Designing a nanobody against a bacterial DSBA-like thioredoxin domain-containing protein

The binder covers a patch of helices and adjoining loops on a bacterial DSBA-like thioredoxin domain-containing protein. This surface combines nonpolar side chains, exposed backbone and a few acidic residues. All structures and binding outcomes here are computed, not measured.

Target sequence: MTSATFAITWDYRCPFARNAHEHVLTGLAAGADWNVSFIPFSLGQAHVEEGQPSVWEKPEQDSGILALQAGVVIRDEYPDLFQAAHRALFAARHDEGRHLEDRAVIRETLTAVGLPADEVLARVDEGGLARVQAEHERYVASHSVWGVPTFIAGDQAVFVRLMDRAPLGAEAAPSIRAVERAVDLLTGWPELNEFKHTSIPR

Starting nanobody sequence: EVQLVESGGGLVQAGGSLRLSCVASGIPFSKRALAWYRQPPGNERDWVATIGPTIILYADSVKGRFTVSRDNAKNTLYLQMNSLEPEDTATYYCWDANNFIWGQGTLVTVSS

Predicted structure:
Amino acid sequence: MTSATFAITWDYRCPFARNAHEHVLTGLAAGADWNVSFIPFSLGQAHVEEGQPSVWEKPEQDSGILALQAGVVIRDEYPDLFQAAHRALFAARHDEGRHLEDRAVIRETLTAVGLPADEVLARVDEGGLARVQAEHERYVASHSVWGVPTFIAGDQAVFVRLMDRAPLGAEAAPSIRAVERAVDLLTGWPELNEFKHTSIPR
Amino acid sequence: EVQLVESGGGLVQAGGSLRLSCVASGIPFSKRALAWYRQPPGNERDWVATIGPTIILYADSVKGRFTVSRDNAKNTLYLQMNSLEPEDTATYYCWDANNFIWGQGTLVTVSS
């Protein structure tokens, strides 16, 4: 088993971010020797068109930014529960079909994983947006990040779509192999630009 | 295999105390966030308390009366319940945050 240090970007609305993060969480739960940094990245902000307000200016118009703020607050202030909350927020959106802009959905999801949901949401209201903005803009500037999921190690960053899931209770070995292979290519072969299965549509 | 086994439930008079235990196996216990939930008769499960490597959290309804603790050498989670009220009557469940696994529960009945 290889030790690895890397970052990975997310937005809860992206099913491919859900897939990759499920693999990462599965490996961490099984004791993989990884030091992982979880980096918020707003798909809404990435898709702002000319003449439209940024997500930072009009966060109420973006369906994903509330959950992303909650994830960052939990990552920073409730780290013992971040992995559980992270999986639950992805599941609320992609397995349960719930609307993450609904504050009640966030409250219920966080309560179900043992978090004091009202206190978390109060912390979101006290600067969650600014935290997301700072990290989003930092990684756009430092690594040219434009999407999720993006794996980051050292100076290198690669956008990686994993099509398969690692649902709760899945065996860890496939997830560990998938993540370590992605990180190994990321760090060991920076000249590799594209690797795309031709049978899977863009 | 991950298993969580609760014990220590029973009948107690209002104002009394009770200590619940949850023995865990198959997890790296000292590194996990673990929680107590309770399910009152005819109601949904409610969160009670959470303990992790760096945090301890309580629901407002139990703050000051309940204390969660752990013994890493015995892989055992505890819930000390003091000043019990009839509204604390419920089946109490131990829960592992990383595997989303529940124990079978232990019934606590608080008589008035």

Residues are numbered sequentially along each chain, not by an antibody scheme. At the start, the nanobody's CDR2 loop lies against target Y78, D80, L81 and P116, its framework meets the stretch from T111 to P116, and its CDR3 reaches A84, V113 and L168. Every mutation is made in the nanobody, on the best design so far.

1. Problem: What is the impact of L57K on predicted binding strength? Solution: It decreases sharply. In CDR2, L57 packs against target Y78 and P116, whereas the lysine design has no reliable pose. A charged side chain is probably a poor substitute for leucine between these two rings.

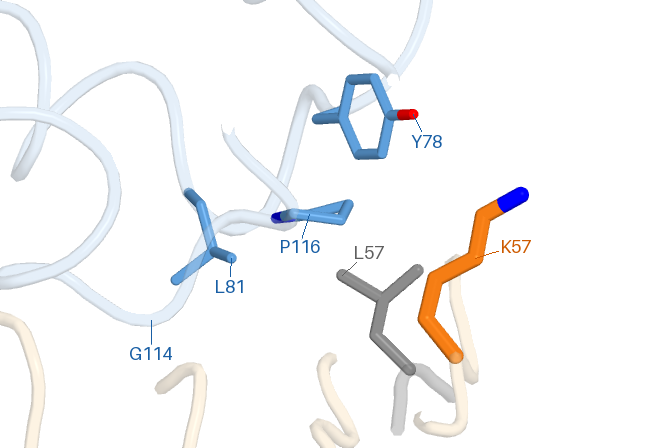
L57K near target Y78, L81, G114 and P116, with the old side chain in gray, the new one in orange and target residues in blue. Here and below, any dashes link polar atoms that lie close in one sampled model; only those that persist from model to model count as bonds in the text.

2. Problem: Is A97I a gain, a loss or neutral for predicted binding? Solution: A loss. A97, in CDR3, only grazes target L81 and A84, and with isoleucine the complex cannot be modelled confidently. Although these neighbors are nonpolar, there may be too little room for a larger, branched side chain.

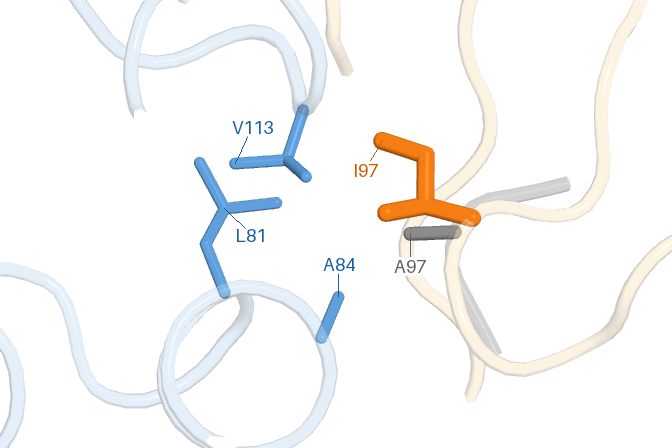
A97I beside target L81, A84 and V113.

3. Problem: How does G52L compare with the best design so far in predicted affinity? Solution: It falls far short. G52 in CDR2 makes only glancing contact with target D80, and the leucine design finds no dependable placement. Glycine takes little space and permits unusual backbone angles, and the loop may need either property.

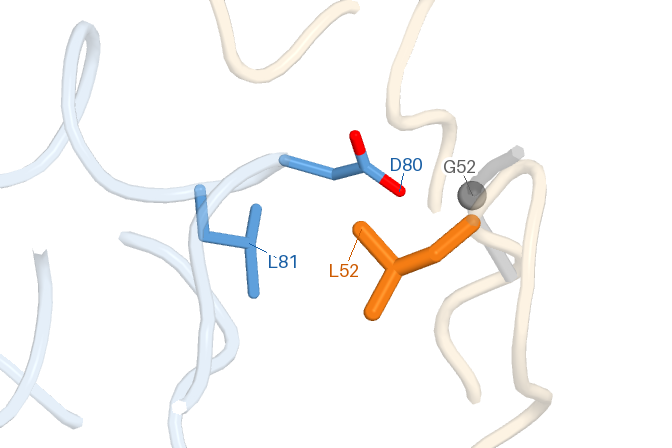
G52L beside target D80 and L81.

4. Problem: How do I55M, I56T and N99F together affect predicted binding strength? Solution: It increases greatly, and all three are carried forward. In CDR2, M55 keeps the backbone hydrogen bond and packing that I55 has with target D80, but leans on Y78 instead of L81, perhaps helped by methionine's flexibility. Position 56 has no lasting target contact either way, and position 99 in CDR3 still just brushes target L168. Elsewhere, binder T54 gains packing on target D80 and binder F100 on target A88, while binder A33 leaves D80. No single mutation can be given the credit.

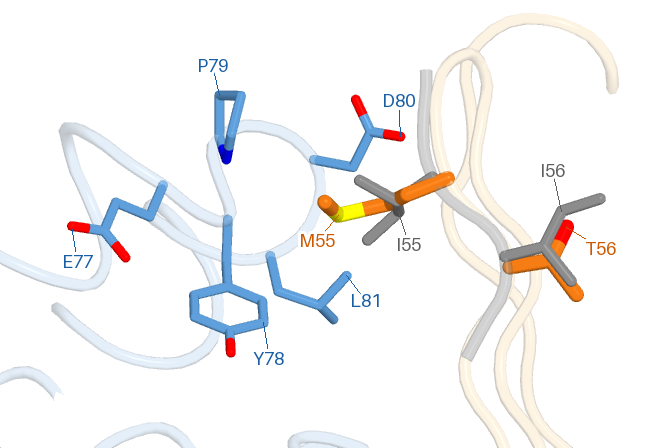
I55M and I56T alongside target E77, Y78, P79, D80 and L81.

5. Problem: Does F100W count as a gain, a loss or neutral for predicted binding? Solution: A loss. In CDR3, F100 nestles against target A84, A88, V113 and L168, while tryptophan keeps only A88 and V113. Binder R32 and N98 pick up target A29, but in the framework Y37 loses its hydrogen bond to target T111 and W47 its packing on target L115 and P116. The larger ring seems to shift the whole nanobody.

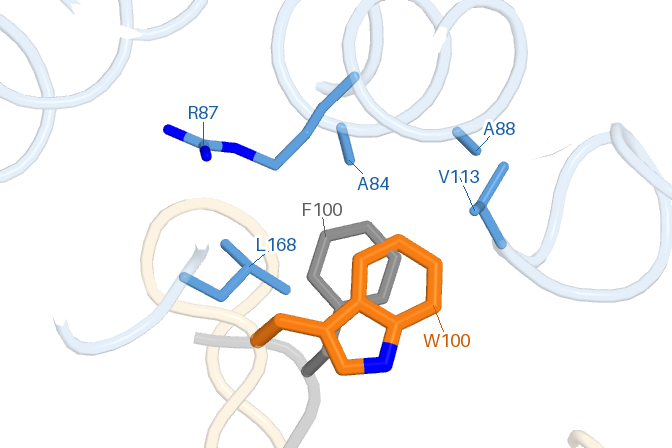
F100W among target A84, R87, A88, V113 and L168.

6. Problem: Where does G52A stand against the best design so far in predicted affinity? Solution: It falls short. Alanine turns glycine's faint touch on target D80 into real packing, yet the added contact brings no benefit. Together with G52L, this suggests that tight space or backbone shape favors glycine here.

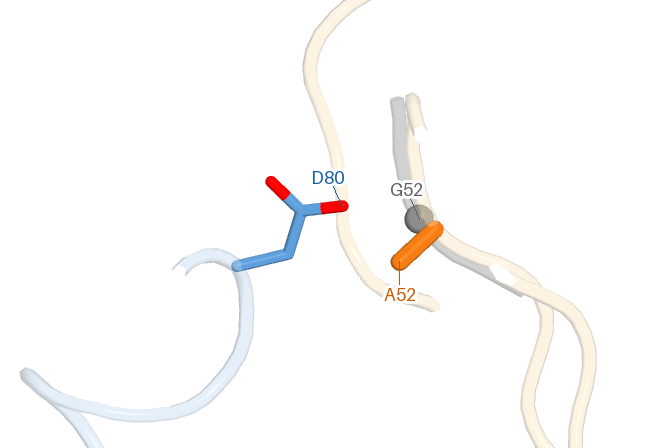
G52A next to target D80.

7. Problem: What does L57M do to predicted binding strength? Solution: It decreases sharply. L57 now packs only on target Y78, and methionine reaches both Y78 and P116. New contacts appear elsewhere, including a hydrogen bond from binder N98 to target Q83, but binder W47 comes away from target L115 and P116. Being nonpolar is apparently not enough, and leucine's shape may help keep the framework seated.

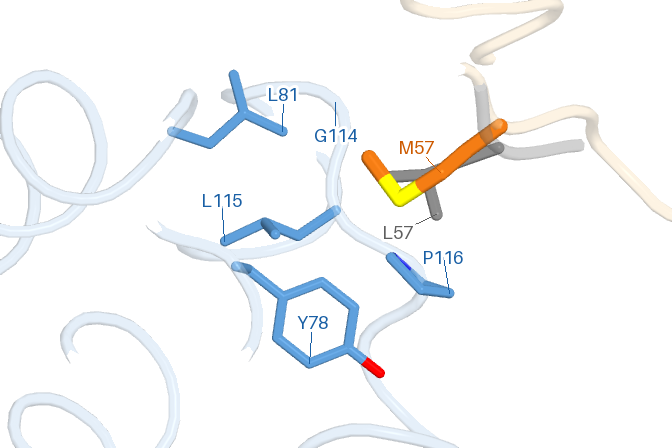
L57M near target Y78, L81, G114, L115 and P116.

8. Problem: Is the combination of P53F, L57I and F99P a gain, a loss or neutral for predicted binding? Solution: A large loss. Beforehand, binder P53 rests on target D80, L57 rests on target Y78, and F99 skims target L168. Afterward, no pose is trustworthy. Removing one proline and adding another could reshape both CDR2 and CDR3, and isoleucine branches differently from leucine, but these effects cannot be separated.

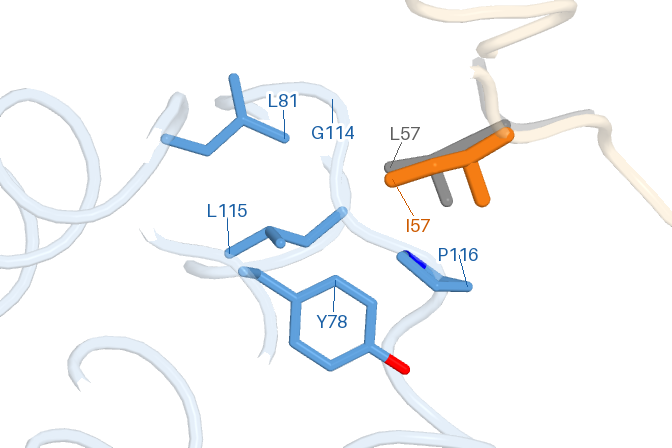
L57I near target Y78, L81, G114, L115 and P116.

9. Problem: How does the predicted affinity of P53R compare with that of the best design so far? Solution: It is lower. Proline's packing on target D80 gives way to a hydrogen bond from the arginine's backbone, and no salt bridge forms despite the opposite charges. Binder T54 also loses its packing on D80, and binder F100 on target A88, which may account for the decline.

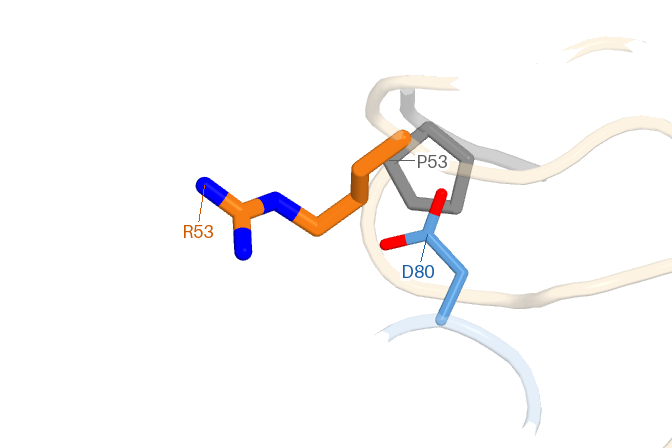
P53R next to target D80.

10. Problem: What is the joint impact of T54Y, A97H and F100I on predicted binding strength? Solution: It decreases sharply. The mutations remove binder T54's hydroxyl, which hydrogen-bonds to target D80, add bulk near target L81 and A84, and take away the ring that spans target A84, A88, V113 and L168. The resulting pose is too uncertain to read, and any of the three could be responsible.

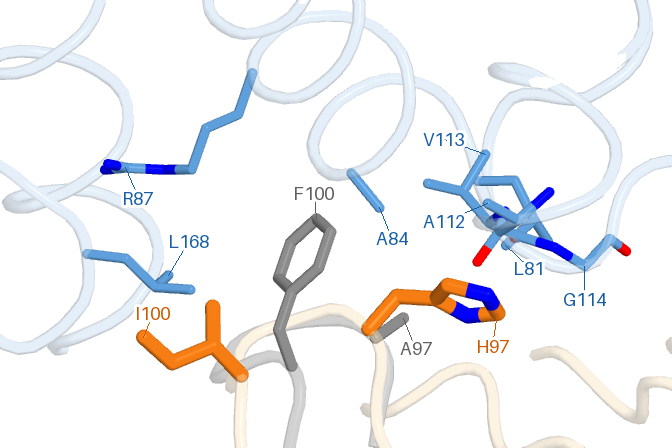
F100I and A97H, laid onto the earlier design's pose, near target L81, A84, R87, V113 and L168.

11. Problem: Should T54V be labelled a gain, a loss or neutral for predicted binding? Solution: A large loss. In CDR2, T54 holds target D80 through packing and through both backbone and side-chain hydrogen bonds. Valine has nearly the same shape but no hydroxyl, and it loses just the side-chain bond, suggesting that this bond matters. Other contacts rearrange too: binder M55 gains target L81, while binder Y37 and W47 let go of target T111 and L115, respectively.

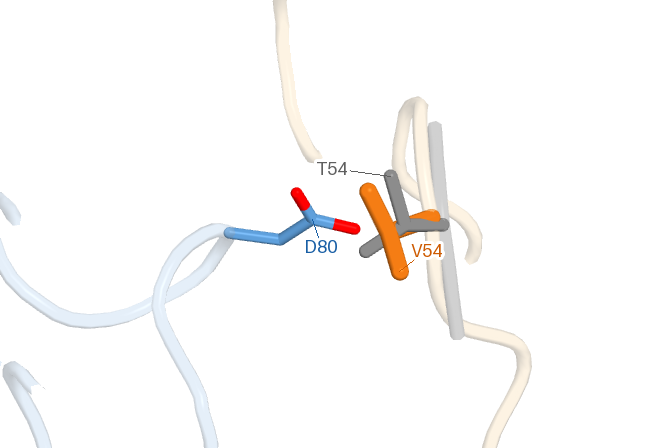
T54V next to target D80.

12. Problem: How does T54K measure up to the best design so far in predicted affinity? Solution: It falls short. Lysine keeps the backbone bond and packing with target D80, and binder A33 also comes to rest on D80. However, lysine neither replaces threonine's side-chain hydrogen bond nor forms a salt bridge. Its charge may explain why it costs less than valine, but a short hydroxyl appears to suit this acid better.

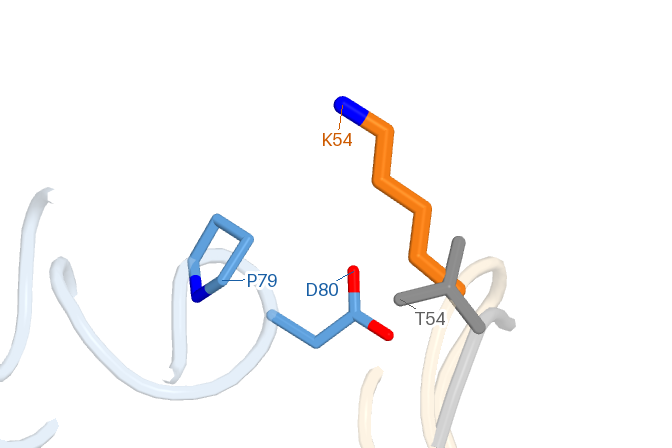
T54K beside target P79 and D80.

13. Problem: How does F99L affect predicted binding strength? Solution: It increases greatly, and the mutation is carried forward. At this CDR3 position, both phenylalanine and leucine only brush target L168, so the contacts do not explain the result. The smaller side chain might let the loop settle more comfortably.

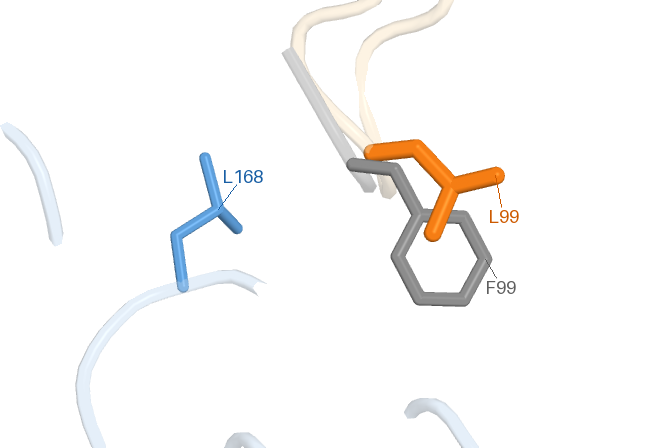
F99L near target L168.

14. Problem: Is R32S a gain, a loss or neutral for predicted binding? Solution: A gain, and it joins the best design so far. In the starting design, R32 in CDR1 hydrogen-bonds to the backbone of target A29, but by now it has no persistent target contact, and serine has none either. Binder Y37 even gives up packing on target A112 and a hydrogen bond to target V113. The contacts offer no reason for the improvement.

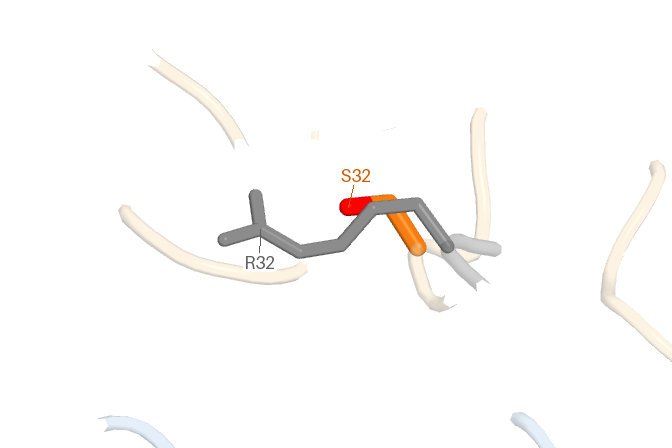
R32S, with no target residue close enough to be drawn.

15. Problem: How does P53K compare with the best design so far in predicted affinity? Solution: It matches closely and is not carried forward. Like arginine, lysine trades proline's packing on target D80 for a backbone hydrogen bond, without a salt bridge. This time no other contacts are lost, which may explain the milder result, although the two mutations are made on different designs.

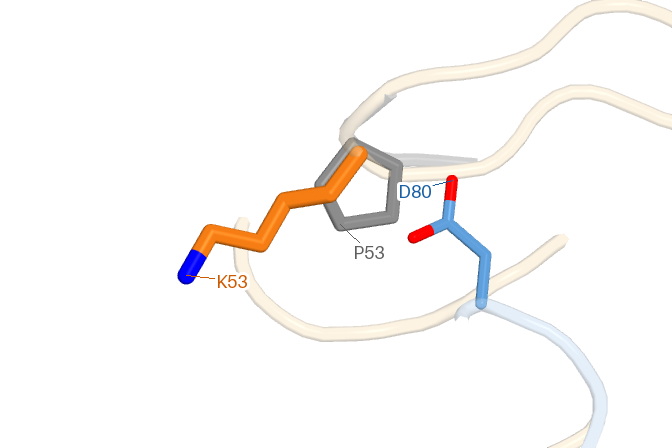
P53K next to target D80.

16. Problem: What is the impact of L57R on predicted binding strength? Solution: It decreases sharply. Arginine leaves target Y78 and lies against P116, forming no salt bridge with nearby target E119. Despite some new packing elsewhere, binder Y37 loses its hydrogen bonds to target T111 and G114, and binder W47 loses target L115. As with methionine, a longer side chain here seems to unsettle the framework.

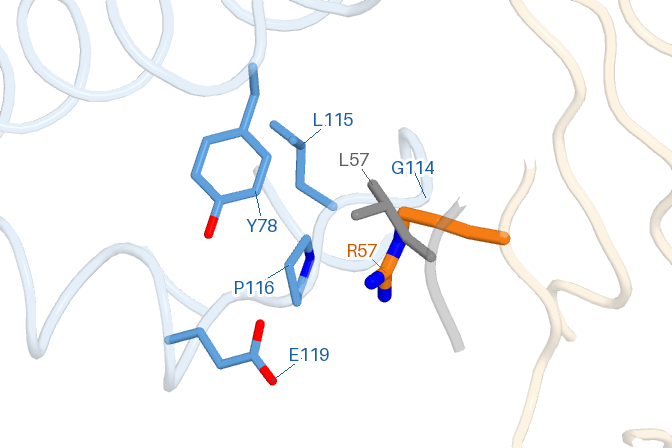
L57R among target Y78, G114, L115, P116 and E119.

The overall best design is design 14, which carries R32S, I55M, I56T and N99L, the last reached by way of phenylalanine. It is predicted to bind far better than the starting nanobody, and its interface is modelled with confidence.

Final nanobody sequence: EVQLVESGGGLVQAGGSLRLSCVASGIPFSKSALAWYRQPPGNERDWVATIGPTMTLYADSVKGRFTVSRDNAKNTLYLQMNSLEPEDTATYYCWDANLFIWGQGTLVTVSS

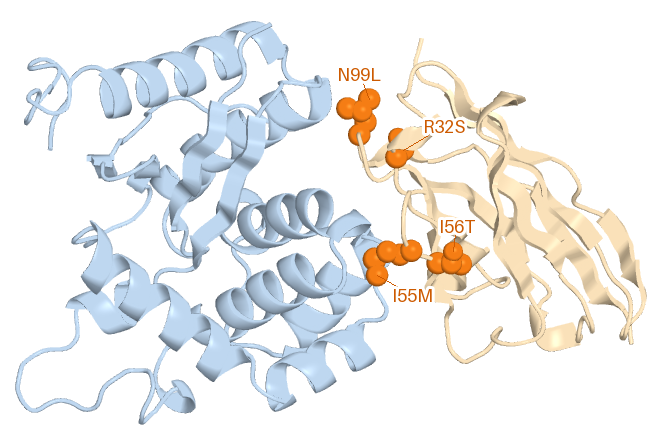
The whole final complex, with the target in pale blue, the binder in pale orange and the side chains that differ from the start as orange spheres.

What does this target want from a binder? Around target D80, the predictions favor a close-fitting CDR2, with glycine at binder position 52, proline or lysine at 53, and threonine at 54 to bond through both hydroxyl and backbone. They favor leucine at 57 against target Y78. Methionine at 55 fits along target Y78, P79 and D80, though its benefit is never isolated. In CDR3, they favor a small residue at 97, leucine over phenylalanine at 99, and phenylalanine at 100 to span target A84, A88, V113 and L168. In CDR1, serine is preferred to arginine at 32.

Other contacts come from positions that are never mutated. Binder Y37, W47 and T50 hydrogen-bond to the target backbone at T111, A112 or G114, and W47 also covers target L115 and P116. Binder A33 and T50 rest on target L81, binder W95 rests on target V113, and binder K63 forms a salt bridge with target E119.

The predictions disfavor extra bulk at binder positions 52, 97 and 100, long or charged side chains at 57, and loss of the hydroxyl at 54. Positive charges placed near target D80 bring no predicted gain, and neither do new contacts that come at the expense of the framework's hold on target T111 to P116.